The target is a thioredoxin domain-containing protein from Comamonadaceae.

Target sequence: MLISNTPSSNSLLVVCLCADWCGVCREYLDRFDQVKALILADDPNARFLWIDVEDDADLLHPMDVDDFPTLLIAMGDNPHFFGPLVPQAQTLERMIRTALKATANEGLADPNLRALVGRIQTEKTDP

Starting nanobody sequence: EVQVVESGGGLVQPGGSLRLSCAASGFTVPFSTLVVGWYRQAPGNQHERVAIITSSLWTEYPDSVKGRFTISRDNAKNTGYLQMNSLKSEDTAVYYCATIRILRFSQGILYWGQGTQVTVSS

Structure prediction before any mutation:
């Protein structure tokens, strides 16, 4: 083994926003984890986060998310997708592949969404 | 130190079979929690993933090998396997095993082996 992971300024971030009381969310977790394993196998610098909207309400404020699952997909600090997604692994994989092909100027301009991505990148890190 | 060592490569005729092994050691977490992947690289090409298997035993294969290759794991032996059947000349490549540790907030850490050569030639 010779290669360490080098941080990328344009790395993939995938966030699933869900609630513990949501049955669809509980069923979706395995599918989310399958996509996570598949993408990390090809892009180990990708980050996949599962966020409970009640546990992390301060992080998400002022965003109000009540359709589950809701996905946030970003490249670096640039959001490329934010919204509810049908809870299928194939759908998530397609959305991720689309974001990986996008250019930096194809991101979403919403400043609240960009700020949310920034907070997630700062506050949700592995030890 | 984490180590991943592939074995089982060699020369085989078209239509033949090989079984590759991936011995893993030195982890601070149980092998059973890791994702195991097999990859290949032919000269002049980028690497291609040919199989993964998760801790829950979910597997995935690209169309190029689906139905011919089977990934498996023996967690008691800290070993992953790739059974390759109906081999074709286009399967000729160096095959690499990787173990993938998935962190809580979703970065992956890959540990690669040095590779084992598979040559399919008549």
């Amino acid at each position: 083994m010779l290669i360490s992971n080098t941080p990328s300024s344009n790395s993939l971030l995938v966030v699933c926003l869900c609630a513990d009381w949501c049955g669809v969310c509980r069923e979706y977790l395995d599918r989310f984890d399958q996509v996570k394993a598949l993408i990390l196998a090809d892009d180990p610098n990708a980050r996949f986060l599962w966020i409970d909207v009640e546990d992390d309400a301060d992080l998400l404020h002022p965003m109000d998310v009540d359709d589950f699952p809701t996905l946030l997909i970003a490249m670096g600090d640039n959001p490329h997708f934010f919204g509810p997604l049908v809870p299928q692994a194939q759908t998530l994989e397609r959305m991720i592949r689309t974001a990986l092909k996008a250019t930096a100027n194809e991101g979403l301009a919403d400043p609240n969404l960009r700020a949310l991505v920034g907070r997630i990148q700062t506050e949700k890190t592995d030890p | 130190e984490v180590q991943v060592v592939e074995s089982g490569g060699g020369l085989v005729q078209p239509g033949g079979s090989l079984r590759l092994s991936c011995a893993a050691s030195g982890f601070t977490v149980p092998f059973s929690t890791l994702v195991v992947g097999w990859y290949r690289q032919a000269p002049g090409n980028q690497h291609e993933r040919v199989a993964i298997i998760t801790s829950s035993l979910w597997t995935e294969y690209p169309d190029s090998v689906k139905g011919r290759f089977t990934i498996s794991r023996d967690n008691a032996k800290n070993t992953g396997y790739l059974q390759m059947n109906s081999l074709k000349s286009e399967d000729t490549a160096v095959y690499y095993c990787a173990t993938i540790r998935i962190l809580r907030f979703s970065q992956g850490i890959l540990y690669w082996g040095q590779g084992t050569q598979v040559t399919v030639s008549s």

Every structure here, and every gain, loss or tie, is computed rather than measured.

## W58A

Binder W58, in CDR2, rests against target Q34. What happens when alanine replaces it?

The variant scores far below the parent, here the starting nanobody, and yields no reliable pose. The broad indole ring probably supplies contact that a methyl group cannot.

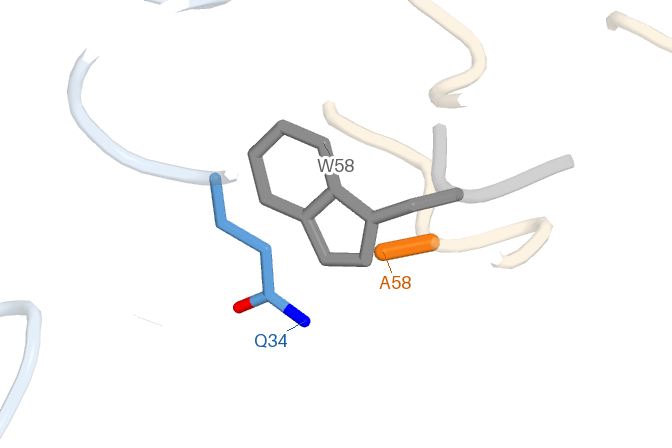
W58A beside target Q34, with the old side chain gray, the new one orange and target residues blue. Only one of the repeated predictions is pictured each time, with dashes for its possible hydrogen bonds; the description keeps to bonds found in a majority of the models.

## S106E+L110T

In CDR3, binder S106 touches target K36, R47 and F48, hydrogen bonding to K36 and the F48 backbone, while binder L110 meets target P44. How do glutamate and threonine fare?

The calculation strongly disfavors the pair and cannot place the binder with confidence. Glutamate may be too large, or threonine too polar, but their effects cannot be separated.

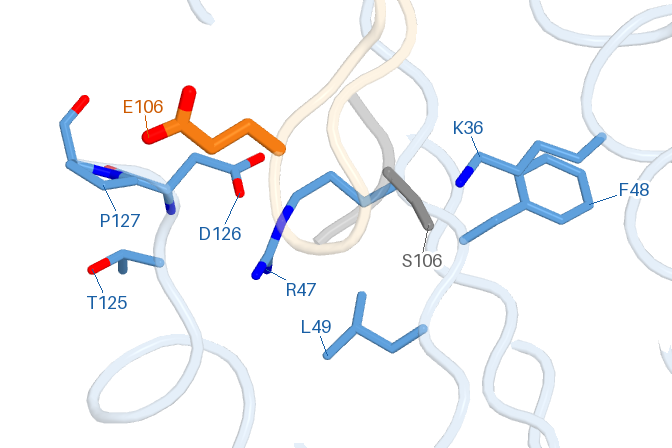
S106E laid onto the parent's pose, near target K36, R47 and F48.

## F105T

Binder F105 lies against target K124, T125 and D126, with a backbone hydrogen bond to D126. Can threonine stand in?

It comes out far behind in the prediction, with no dependable pose. In this parent, the CDR3 loop may need the ring's contacts to stay seated.

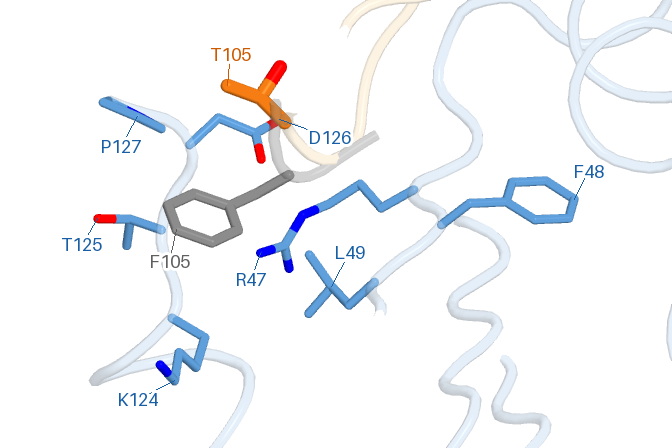
F105T among target R47 to L49 and K124 to P127.

## F105Y

What if the same ring, lying along target K124 to D126, gains a hydroxyl?

The variant scores about level with the parent and is not kept. Tyrosine touches target L49, K124 and T125 and retains the backbone bond to D126, suggesting that either ring serves here.

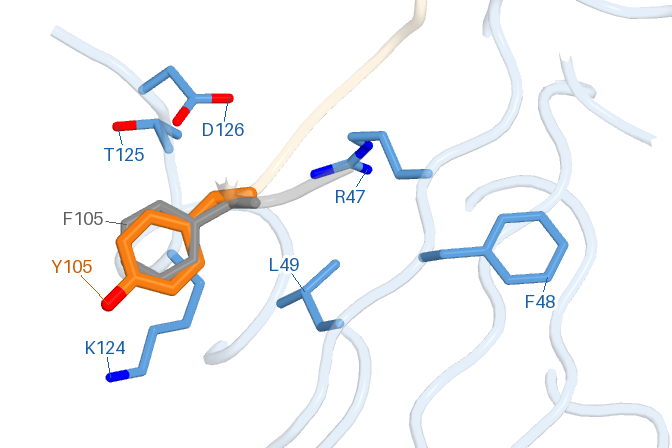
F105Y near target L49 and K124 to D126.

## S106G

Binder S106 hydrogen bonds to target K36 and the F48 backbone. What does removing its side chain do?

The calculation strongly favors the change, and this variant becomes the parent. G106 bonds backbone to backbone with F48, and binder V35 gains contact with target A37, while target D126 loses its contact with binder L103 and its bond to binder F105. Glycine's small size and flexibility probably let the loop fit the target strand better.

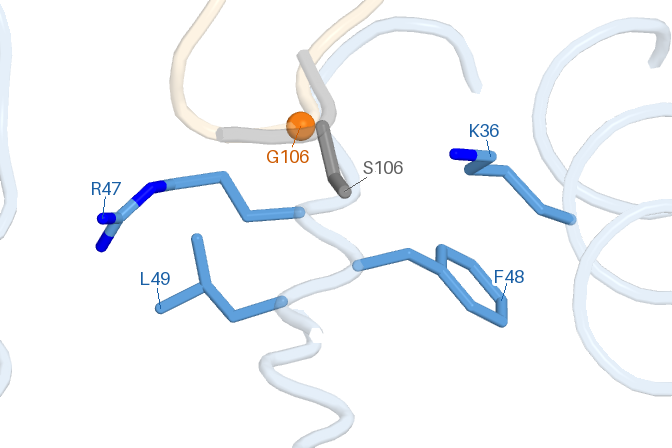
S106G beside target K36 and R47 to L49.

## F105T with G106

Binder F105 now touches target L49 as well as K124 to D126. How does threonine do in this setting?

The prediction is roughly a tie, so F105 stays. T105 touches target D126 and makes a backbone hydrogen bond to target R47. The same change was very costly beside S106, which suggests that glycine frees the loop from depending on the ring.

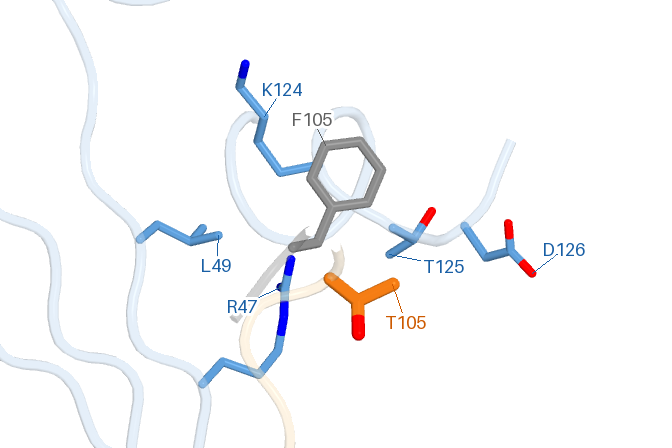
F105T near target R47, L49 and D126.

## I100L+Q107D

Binder I100 touches target A41 on a helix, and binder Q107 lies against target R47. What comes of leucine and aspartate?

The pair scores above the parent and is carried forward. L100 meets target L40 instead, D107 stays against R47, and binder F105 loses contact with target L49. Leucine may fit the hydrophobic patch better, and aspartate may complement arginine's charge, though no salt bridge appears. Neither change can be credited alone.

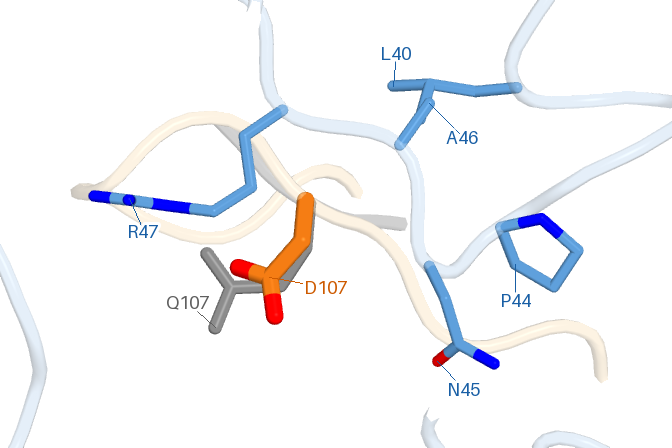
Q107D beside target L40 and P44 to R47.

## G108L

Binder G108 shares a backbone hydrogen bond with target P44. What does adding a leucine side chain do?

The variant falls far behind in the prediction, and its placement is uncertain. A close backbone approach probably leaves little room, or requires a bend that suits glycine.

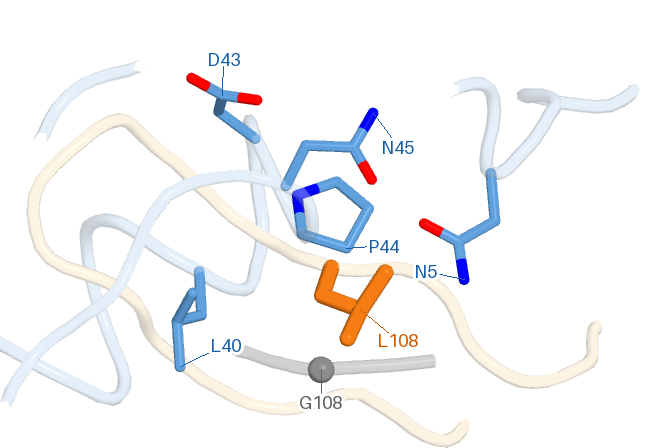
G108L laid onto the parent's pose, near target D43, P44 and N45.

## W58S+I102Y

Binder W58 now both touches and hydrogen bonds to target Q34, while binder I102 sits against target K36 and L40. Can serine and tyrosine take over?

Together they are heavily disfavored by the calculation, and no trustworthy pose emerges. Losing the indole could be enough, as W58A suggests, so tyrosine's own effect is unknown.

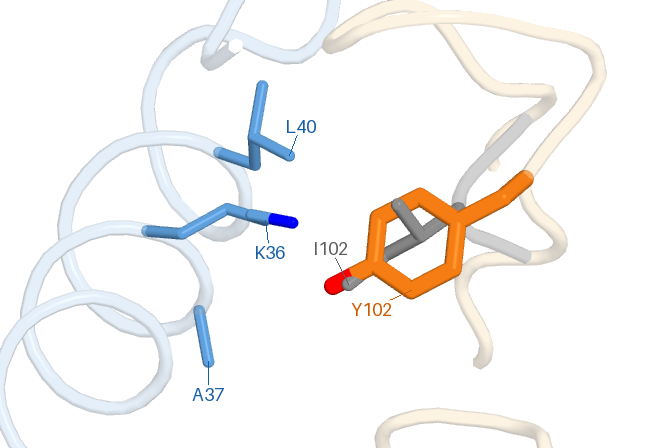
I102Y laid onto the parent's pose, beside target K36, A37 and L40.

## V35A

Binder V35, in CDR1, only grazes target A37. Does trimming it to alanine matter?

The variant scores far below the parent and has no reliable pose. So slight a contact does not explain this; valine may instead support the nanobody's own loops.

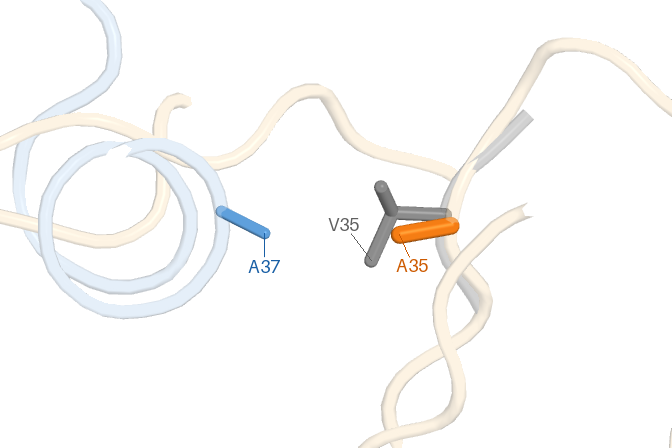
V35A laid onto the parent's pose, next to target A37.

## F105S

In this parent, binder F105 lies along target K124 to D126 and has a backbone hydrogen bond to target R47. What about serine?

Serine comes out ahead in the prediction and joins the parent. The R47 bond remains, while the ring's contacts disappear, along with a salt bridge from binder R104 to target D126. These losses do not explain the gain, but with G106 present a small polar residue may let the backbone settle more easily.

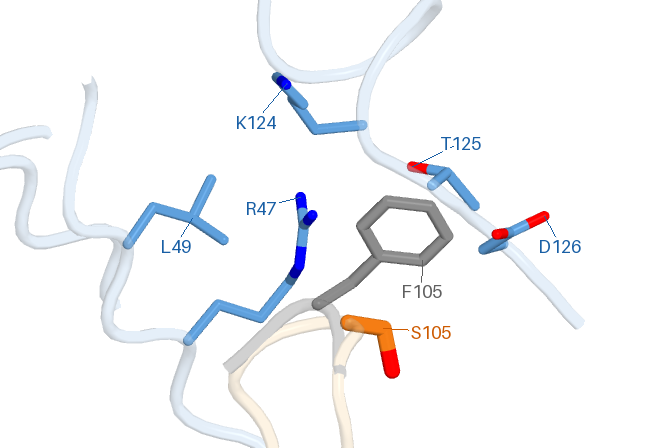
F105S near target R47, L49 and K124 to D126.

## S105T

Binder S105 holds target R47 through a backbone hydrogen bond. Does threonine's extra methyl make a difference?

The calculation has no real preference, and S105 stays. Threonine keeps the bond and adds contact with target T125, which apparently contributes little.

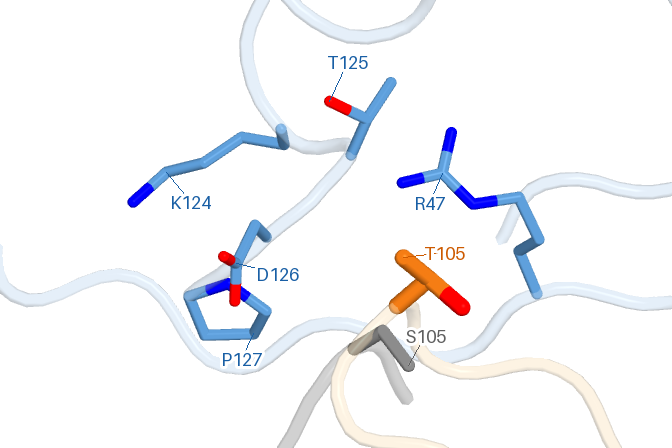
S105T near target R47 and K124 to P127.

## W58R+S105F

Binder W58 engages target Q34, and binder S105 bonds to target R47. What if the first becomes arginine and the second returns to phenylalanine?

This variant lands far behind in the prediction, without a credible pose. Phenylalanine undoes an earlier gain, and flexible, charged arginine is probably a poor substitute for indole, though their shares of the loss are unknown.

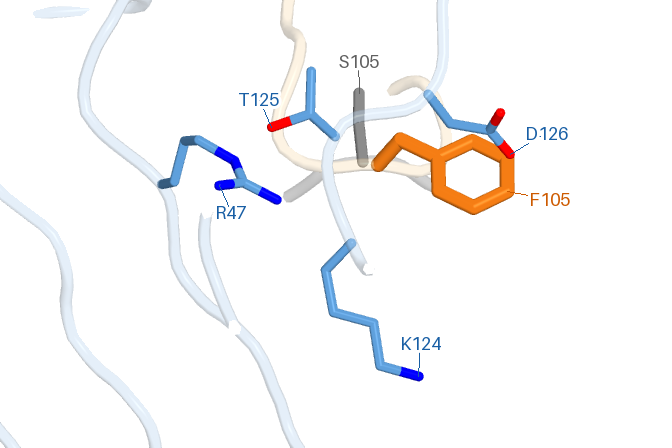
S105F laid onto the parent's pose, near target R47 and K124 to D126.

## I52Y

Binder I52, in CDR2, makes a hydrophobic contact with target L38. How does tyrosine compare?

It is strongly disfavored by the calculation, which finds no convincing placement. The longer, rigid side chain probably crowds the target helix.

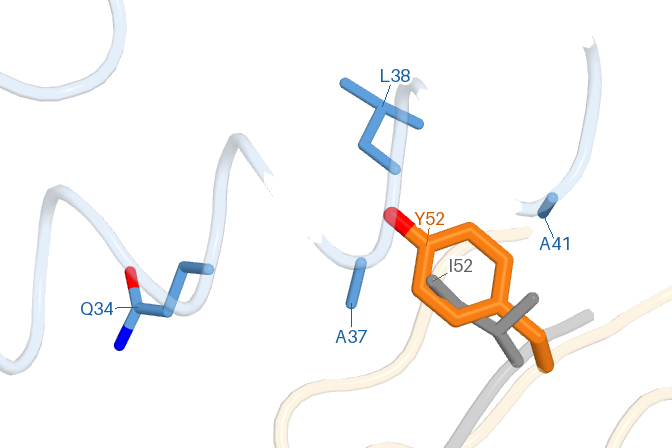
I52Y beside target Q34, A37, L38 and A41.

## I102W+D107Q

Binder I102 rests on target K36 and L40, while binder D107 only brushes target L40 and P44 to R47. What follows from tryptophan and a return to glutamine?

The pair scores far below the parent. W102 still meets K36 and L40, but Q107 touches target N5 and bonds to its backbone. Binder S56 gains a hydrogen bond to target D30, and binder G108 loses its bond to target P44. The bulky ring may shift the whole binder, although neither change is tested alone.

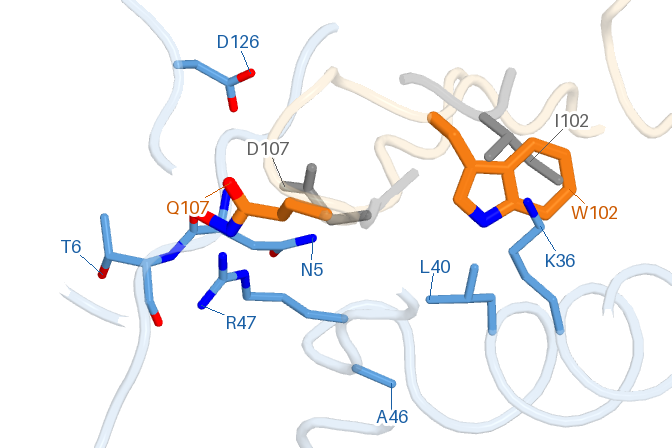
I102W+D107Q near target N5, K36, L40 and R47.

## What the predictions favor

The best design is I100L+F105S+S106G+Q107D, which scores far above the start and has a confidently predicted interface.

Final sequence: EVQVVESGGGLVQPGGSLRLSCAASGFTVPFSTLVVGWYRQAPGNQHERVAIITSSLWTEYPDSVKGRFTISRDNAKNTGYLQMNSLKSEDTAVYYCATLRILRSGDGILYWGQGTQVTVSS

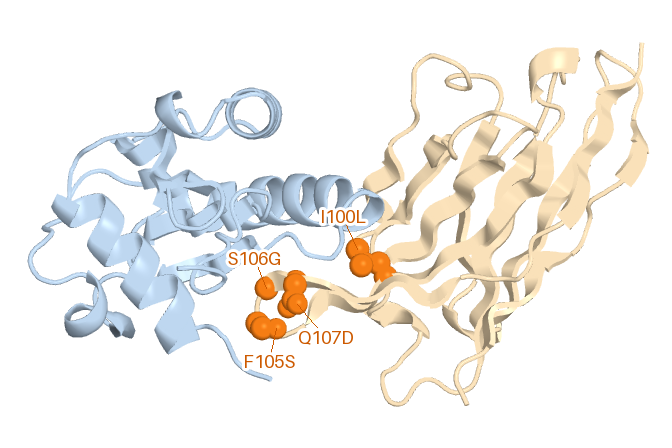
The final complex, with the target pale blue, the binder pale orange and side chains that differ from the start as orange spheres.

The predictions favor a CDR3 that approaches closely enough for backbone hydrogen bonds: binder S105 to target R47, G106 to F48, and G108 to P44. That means glycine at 106 and 108 and, once G106 is present, serine or threonine at 105. Contact with the target's K124 to D126 tail then appears dispensable.

Along the target helix, they favor tryptophan at binder position 58 against Q34, and medium aliphatic side chains nearby: binder I52 on L38, L100 on L40, and I102 on K36 and L40. Binder L100 and D107 are supported only as a pair, and V35 is worth keeping despite its slight contact. Binder Y39, R49, E60 and L110 meet target A41, D42, L38 and P44 respectively, but none is varied alone.

The calculation argues against replacing W58, shrinking V35, or adding bulk at 52 or 108. Aromatic residues at 102 and glutamate at 106 also look risky, though that evidence comes only from paired changes.